# Substitutions in an antibody Fv designed against a bacterial cupin

The target was a bacterial cupin domain-containing protein.

Target sequence: MDWLQRLADTTKALPAAPGRPWREVMRHGSMYAGLYAPRGVDDQNPHEKDELYVVVAGRARFRRAEETRDVTIGDMLFVPAGMEHRFEAMSDDFAVWAVFWGAPGGEG

Starting Fv, with VH and VL each numbered sequentially: VH: EVQLVESGGGLVQPGGSLRLSCAASGFTSKVQLYHWVRQAPGKGLEWVAYINAKYGITSYADSVKGRFTISADTSKNTAYLQMNSLRAEDTAVYYCAREVSIDPFISKIDYWGQGTLVTVSS VL: DIQMTQSPSSLSASVGDRVTITCRASQSISGGFAWYQQKPGKAPKLLIYSATILQSGVPSRFSGSRSGTDFTLTISSLQPEDFATYYCQQKLGRLLTFGQGTKVEIK

Structure prediction before any mutation:
Amino acid sequence: MDWLQRLADTTKALPAAPGRPWREVMRHGSMYAGLYAPRGVDDQNPHEKDELYVVVAGRARFRRAEETRDVTIGDMLFVPAGMEHRFEAMSDDFAVWAVFWGAPGGEG
Amino acid sequence: EVQLVESGGGLVQPGGSLRLSCAASGFTSKVQLYHWVRQAPGKGLEWVAYINAKYGITSYADSVKGRFTISADTSKNTAYLQMNSLRAEDTAVYYCAREVSIDPFISKIDYWGQGTLVTVSS
Amino acid sequence: DIQMTQSPSSLSASVGDRVTITCRASQSISGGFAWYQQKPGKAPKLLIYSATILQSGVPSRFSGSRSGTDFTLTISSLQPEDFATYYCQQKLGRLLTFGQGTKVEIK
């Protein structure tokens, strides 16, 4: 695992359609991270760990539980373990780094 | 040993009620996402209900809406299915299953209980 | 609503045969797709998730593929323990939809 992961290289390595819009690039202890580039419908499910998104391209509307907010490049988003969330109205170039960490069920 | 154990099935008359339980044990953390899936004798699998136990969010198949209620008690690591106004077509083995999310795109339903039989008959 | 059409409903095969089972979704899906094996009197067992990813502990003779809305489970060389019923399953948000099943019987 390279300690430096470049956005452009990771973007090129994402699976082609109809492939999965996710590529893990780092893992250490409980932490893992990757690039997520959903298109159209983001029907992801609540995950077991706490998660951080960093928007690295484009824009979207982010729904977290009952709240929605517009997000764009440079924004940082927190999602606690088990919380329902999804990106909506994504631009064609939308992408986020996603980082997961901690114990299943979240850190409290 | 990780497992899900269903209980509460039995014979009931049409219009009656039953409450099923799904006890989770051996997992490294409490189960958050539960499904109930049923299988009528000689038939395929039919999804019934879902709960996000941490946030209390539920969903139901159209065939059971208004009659069935899924719930969970996180302190007991247990999900429940309250079944009211039972009909003959509800006769089935009822399975409890756990869903986990591996990454933002992918989840899987990796553990299933043994099932509990519900028979709705006069 | 998404409907899953699974085919065939049953097939007969011999040990060593290549077996192919298909599911067609009625419309484009973006989420998880899975294949399960079920033996009589037992719970379903997960074989493939995300259309193509083999679950831990599942033999490599099982594989999954996707072309558009068509999903395929392949058993490259059928073994005696593979005689079972197979189900496809699609997930959209919280909703699960199962195919009607394919029974694989010994010839």

Every structure and binding outcome described here was predicted by computation, and none was measured.

## 1. VH p.Tyr55Ile/p.Pro104Leu

In CDR-H2, VH Tyr55 lay against target Gly82 and Met83, while VH Pro104 in CDR-H3 sat among target Trp22, Tyr36 and Phe100. The predicted effect was negative, and the starting design remained the parent sequence. The candidate could not be placed reliably on the target. Losing either ring may have spoiled the fit.

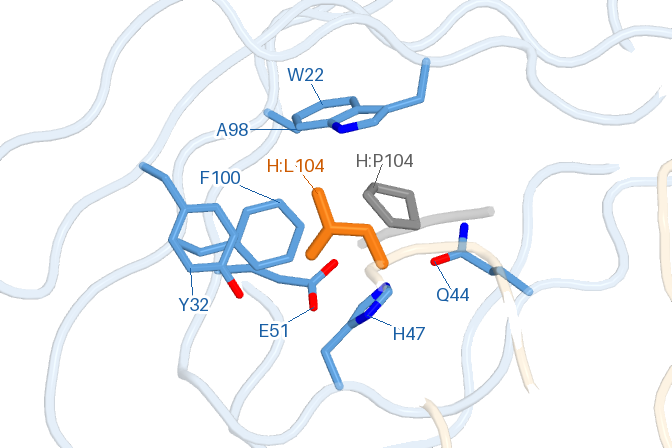
VH p.Pro104Leu, with the old side chain in gray, the new one in orange and target residues, including Trp22, Tyr32 and Phe100, in blue. Each close-up shows one of several predicted models, with close polar atoms joined by dashes; the discussion ignores those that don't recur across predictions.

## 2. VH p.Ile57Arg / VL p.Ser50Thr

VH Ile57 in CDR-H2 rested on target Glu84, and VL Ser50 in CDR-L2 grazed target Arg20. The predicted effect was neutral, so neither substitution was kept. VH Arg57 met Glu84 without forming a salt bridge, and VL Thr50 had no consistent contact. New hydrogen bonds from VH Asn52 and VL Arg94 brought no evident net benefit.

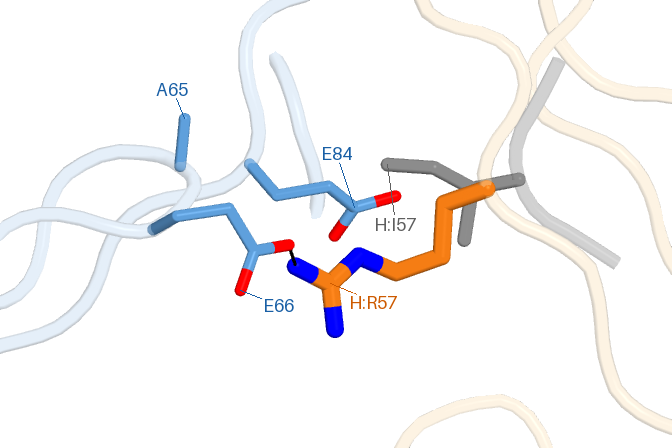
VH p.Ile57Arg with target Ala65, Glu66 and Glu84.

## 3. VL p.Lys91Leu/p.Gly93Asp

Within CDR-L3, VL Lys91 hydrogen-bonded to target Asn45, and VL Gly93 lightly touched target Asp43 and Asn45. This pair had essentially no predicted effect and was set aside. VL Asp93 formed a salt bridge with target Arg86, but the nonpolar VL Leu91 could not keep the bond to Asn45. Gains and losses may have cancelled.

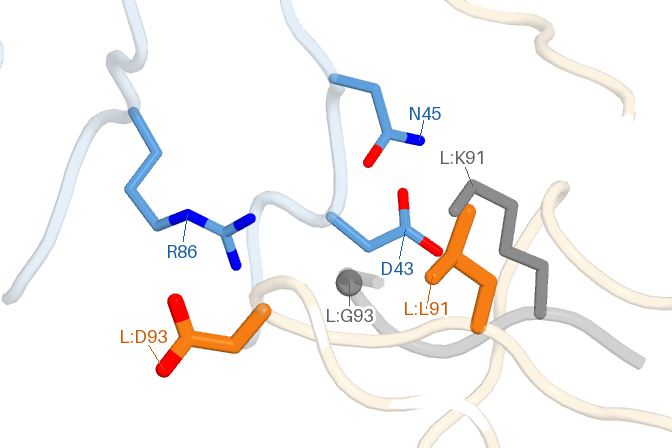
VL p.Lys91Leu/p.Gly93Asp with target Asp43, Asn45 and Arg86.

## 4. VH p.Asn52Thr/p.Ser101Asn

VH Asn52 in CDR-H2 hydrogen-bonded to the backbone of target Gly82, and VH Ser101 in CDR-H3 contacted target His47. The parent sequence was retained because the predicted effect was negative. No dependable binding geometry emerged. The shorter threonine might have failed to reach Gly82, although either substitution could have been responsible.

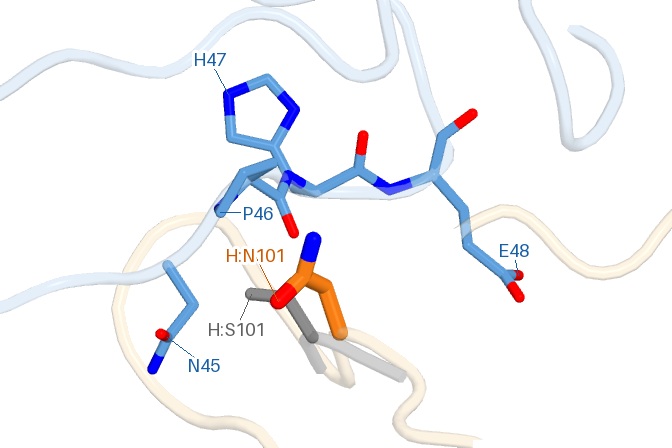
VH p.Ser101Asn laid onto the parent pose, near target Asn45, Pro46, His47 and Glu48.

## 5. VH p.Ile57Lys/p.Phe105Asp

VH Ile57 contacted target Glu84, and VH Phe105 in CDR-H3 lay across target Arg20 and Pro21. A strongly negative predicted effect ruled this candidate out, and its position on the target was uncertain. Exchanging a large aromatic ring for a small carboxylate plausibly removed useful packing, but the lysine may also have contributed.

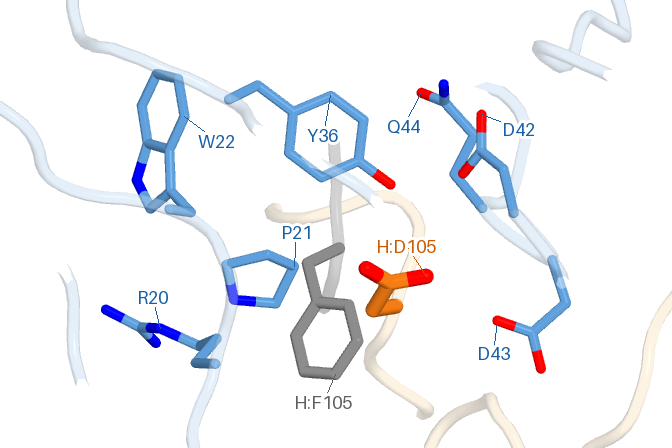
VH p.Phe105Asp laid onto the parent pose, with target residues including Arg20, Pro21, Trp22 and Tyr36.

## 6. VH p.Leu33His

VH Leu33 in CDR-H1 made a nonpolar contact with target Pro46. Here the predicted effect was negative, and leucine stayed. No trustworthy arrangement of the complex was obtained. The hydrocarbon ring of Pro46 probably suited leucine better than the more polar histidine.

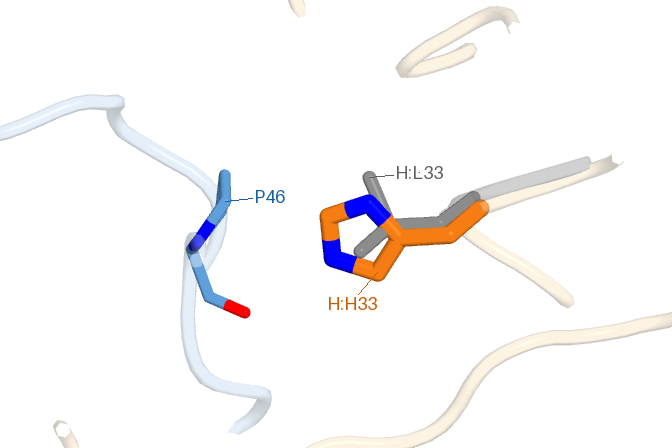
VH p.Leu33His laid onto the parent pose beside target Pro46.

## 7. VH p.Pro104Leu / VL p.Gly31Asn

VH Pro104 nestled against target Trp22, Tyr36 and Phe100, whereas VL Gly31 in CDR-L1 only brushed target Asp43. The predicted effect was strongly negative, and the pair was discarded. Like candidate 1, which shared VH Leu104, it lacked a reliable placement. Proline may have shaped the loop to fit these aromatic residues, though it was never replaced alone.

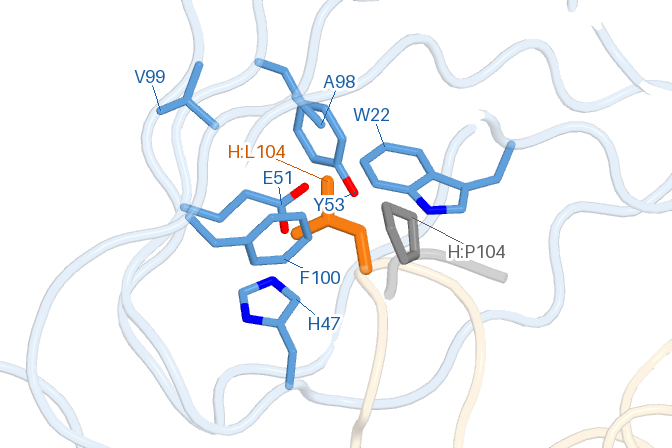
VH p.Pro104Leu laid onto the parent pose, with target residues including Trp22, His47, Tyr53 and Phe100.

## 8. VL p.Gly93His

Lacking a side chain, VL Gly93 made only marginal contact with target Asp43 and Asn45. Histidine had a positive predicted effect, and this candidate became the parent sequence.

VL His93 lay against target Arg86 and hydrogen-bonded to it. The Fv also shifted: VH Pro104 gained contact with target Tyr32 and a backbone hydrogen bond to target His47, and VH Glu99 bonded to Asn45, while VH Ser29, Ser101 and Ile102 lost contacts. Aspartate had also reached Arg86 in the neutral candidate 3, so the benefit may have depended on the histidine ring, the shift or the retention of VL Lys91.

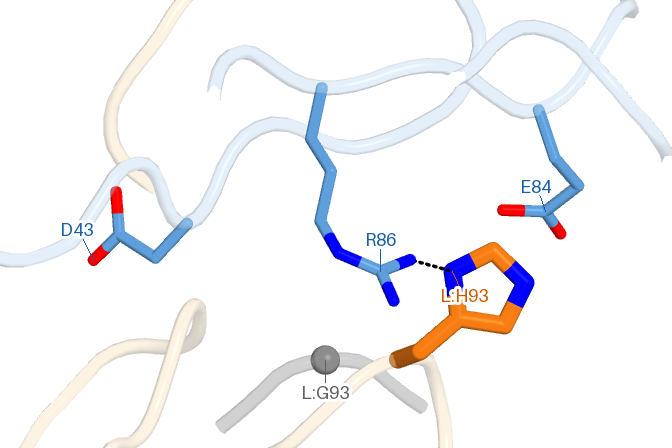
VL p.Gly93His with target Asp43, Glu84 and Arg86.

## 9. VH p.Ser101Pro / VL p.Gly31Asn

VH Ser101 now only grazed target Asn45, and VL Gly31 had no persistent partner. The predicted effect was positive, and both substitutions were carried forward.

VL Asn31 rested on target Pro21, while VH Pro101 made no stable contact. Hydrogen bonding to Asn45 passed from VH Glu99 and VL Lys91 to VH Tyr50, and VL Ser50 and Arg94 bonded to the target backbone at Gly19 and Gln44, respectively. Proline may have stiffened CDR-H3 while asparagine extended the interface, but their contributions were not separated. The result cast further suspicion on VH Leu104 in candidate 7.

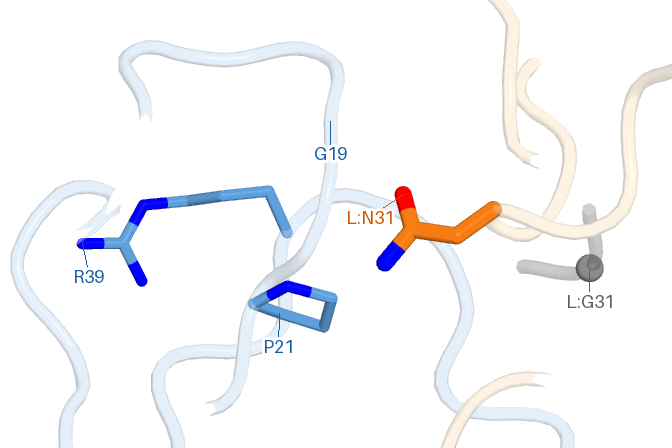
VL p.Gly31Asn with target Gly19, Pro21 and Arg39, the previous binder laid onto the new pose.

## 10. VH p.Ile102Phe

VH Ile102 in CDR-H3 made slight contact with target Arg20. With a neutral predicted effect, the substitution was not adopted. VH Phe102 lay more fully against Arg20, suggesting that extra contact from this position was of little value.

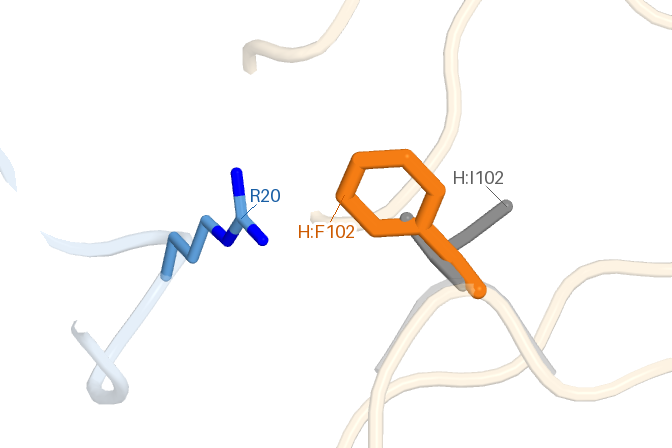
VH p.Ile102Phe beside target Arg20.

## 11. VH p.Ile102Val / VL p.Ser50Thr

VH Ile102 skimmed target Arg20, and VL Ser50 hydrogen-bonded to the backbone of target Gly19. Together the substitutions had a positive predicted effect and entered the parent sequence.

VH Val102 still only skimmed Arg20, and VL Thr50 brushed target Pro18, Gly19 and Arg20 without the hydrogen bond. VL Ser30 gained contact with target Asp43, while VL Arg94 lost its bond to target Gln44. These contacts did not explain the improvement, and neither substitution could be credited alone.

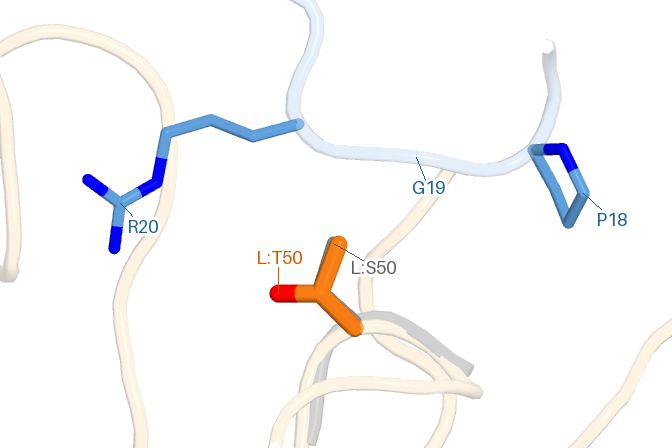
VL p.Ser50Thr with target Pro18, Gly19 and Arg20.

## 12. VH p.Ile57Arg/p.Asp103Glu

By this stage VH Ile57 rested on target Pro46. VH Asp103 in CDR-H3 formed a salt bridge with target Arg20 and lay against target Trp22. The predicted effect proved strongly negative, and both original residues stayed.

VH Arg57 left Pro46 for a salt bridge with target Glu84. VH Glu103 preserved the aspartate's contacts, but neighboring VH Pro104 lost its backbone bond to target His47. The longer acidic side chain may have displaced the loop, adding to any cost of the arginine.

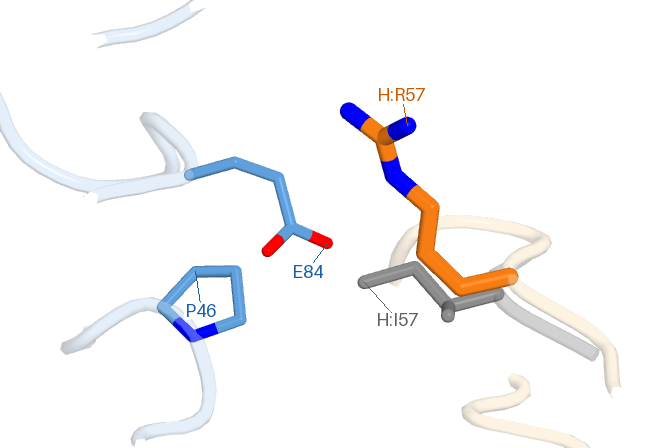
VH p.Ile57Arg with target Pro46 and Glu84.

## 13. VH p.Ile57Arg

This candidate changed only VH Ile57, which contacted target Pro46. Its predicted effect was negative, leaving the parent sequence in place. Arginine again paired with target Glu84, but the Pro46 contact and the bond from VH Tyr50 to target Asn45 disappeared.

Nonpolar packing on Pro46 apparently outweighed the salt bridge. That would also fit the neutral candidate 2, where isoleucine had no such contact to lose. The larger decline in candidate 12 implied an additional cost from VH Glu103.

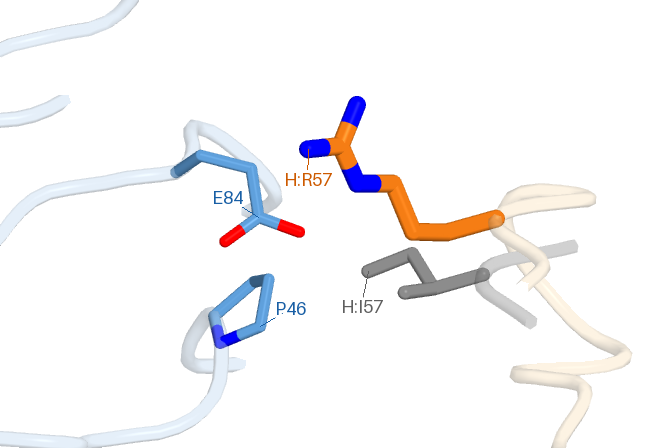
VH p.Ile57Arg near target Pro46 and Glu84.

## 14. VL p.Arg94Ser

VL Arg94 in CDR-L3 formed a salt bridge with target Glu84. Serine produced a negative predicted effect and was rejected. It merely grazed target Asp43, while VH Tyr50 lost its bond to target Asn45 and VH Ile106 its contact with target Arg20. Loss of the charge pair was the likeliest cause.

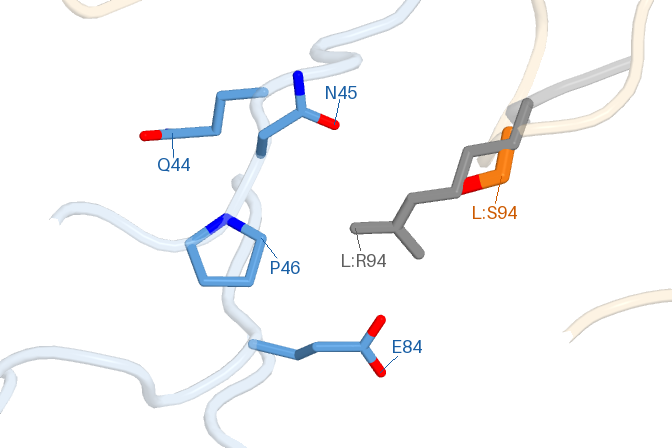
VL p.Arg94Ser with target Gln44, Asn45, Pro46 and Glu84.

## 15. VH p.Ile57Arg / VL p.Arg94Ser

In the parent sequence, VH Ile57 lay on target Pro46 and VL Arg94 paired with target Glu84. The combined predicted effect was negative, so nothing was carried forward. VH Arg57 took over the salt bridge, and VL Ser94 only brushed target Asp43 and Asn45. Supplying the charge from VH seemed an inadequate replacement, perhaps because it sacrificed the Pro46 contact.

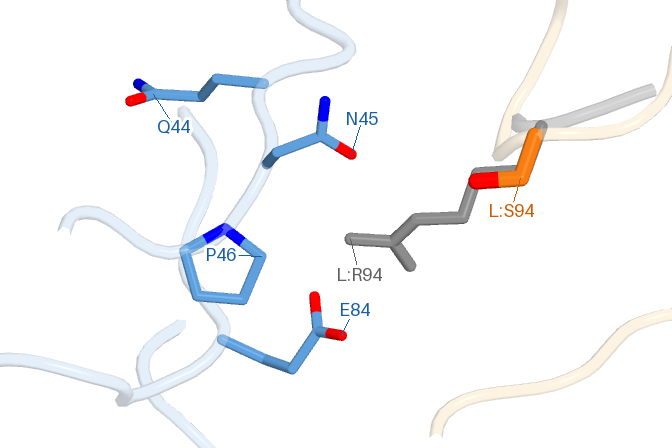
VL p.Arg94Ser near target Gln44, Asn45, Pro46 and Glu84.

## 16. VH p.Ile57Arg / VL p.Gly32Ser

VH Ile57 touched target Pro46, whereas VL Gly32 in CDR-L1 had no regular contact. The candidate was dropped for its negative predicted effect. VL Ser32 found no partner either. VH Arg57 kept contact with Pro46, paired with target Glu84 and bonded to the backbone of target Gly82.

Loss of Pro46 contact at position 57 therefore could not fully explain the arginine results. Disturbance of its neighbors may also have mattered, since here VH Tyr55 lost its packing on Pro46 and VH Tyr50 its bond to target Asn45.

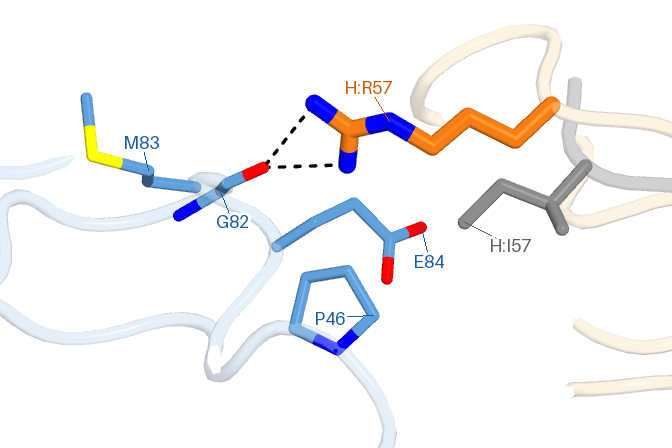
VH p.Ile57Arg with target Pro46, Gly82, Met83 and Glu84.

## 17. VL p.Thr50Ser/p.Arg94Ser

VL Thr50 lightly touched target Pro18, Gly19 and Arg20, and VL Arg94 held the salt bridge to target Glu84. The predicted effect was negative, and the parent sequence stood. VL Ser50 grazed Pro18 and Gly19, while VL Ser94 grazed target Asp43 and Asn45. As in candidate 14, the missing salt bridge could account for the decline, leaving the role of position 50 unresolved.

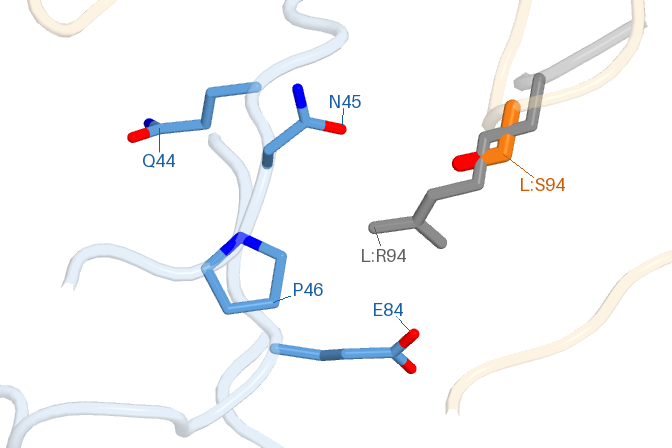
VL p.Arg94Ser alongside target Gln44, Asn45, Pro46 and Glu84.

## Final design and what the predictions favored

Candidate 11 was the best overall, carrying VH p.Ser101Pro/p.Ile102Val and VL p.Gly31Asn/p.Ser50Thr/p.Gly93His. Relative to the starting Fv, their combined predicted effect was strongly positive, although confidence in the modelled interface was moderate.

Final sequence: VH: EVQLVESGGGLVQPGGSLRLSCAASGFTSKVQLYHWVRQAPGKGLEWVAYINAKYGITSYADSVKGRFTISADTSKNTAYLQMNSLRAEDTAVYYCAREVPVDPFISKIDYWGQGTLVTVSS VL: DIQMTQSPSSLSASVGDRVTITCRASQSISNGFAWYQQKPGKAPKLLIYTATILQSGVPSRFSGSRSGTDFTLTISSLQPEDFATYYCQQKLHRLLTFGQGTKVEIK

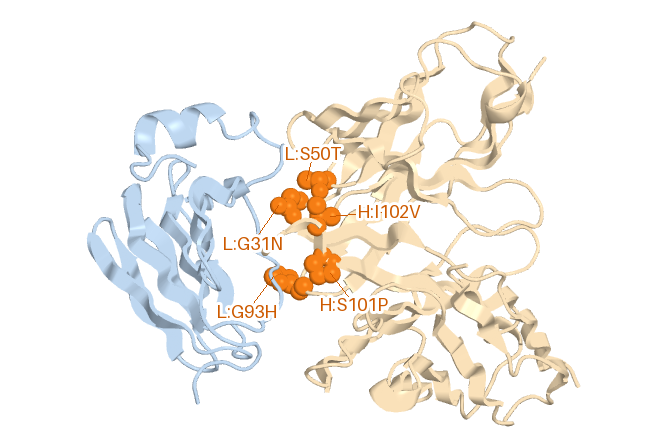
The whole final complex, with the target in pale blue, the binder in pale orange and side chains that differ from the start as orange spheres.

The predictions favored a CDR-H3 that presented nonpolar rings to the target's aromatic residues. VH Pro104 contacted target Trp22, Tyr32 and Phe100, and VH Phe105 sat among target Trp22, Tyr36, Gln44, His47, Tyr53 and Phe100. Flanking them, the short, acidic VH Asp103 paired with target Arg20, and the aliphatic VH Ile106 covered target Arg20 and Pro21.

Around this core, the preferred design placed VH Tyr55 and Ile57 against target Pro46 and offered a hydrogen bond from VH Tyr50 to target Asn45. Basic side chains met the target's acids, VH Lys54 at Glu48 and VL Arg94 at Glu84. VL His93, hydrogen-bonded to target Arg86, was the only substitution predicted to help when made alone.

The predictions disfavored histidine at VH 33, serine at VL 94 and, in the later pose, arginine at VH 57. Paired substitutions also argued, less directly, against lengthening VH Asp103 or removing the rings of VH Pro104 and Phe105. Overall, they favored preserving the nonpolar core and existing charge pairs, and building outward from lightly engaged positions, over trading established contacts for a new salt bridge.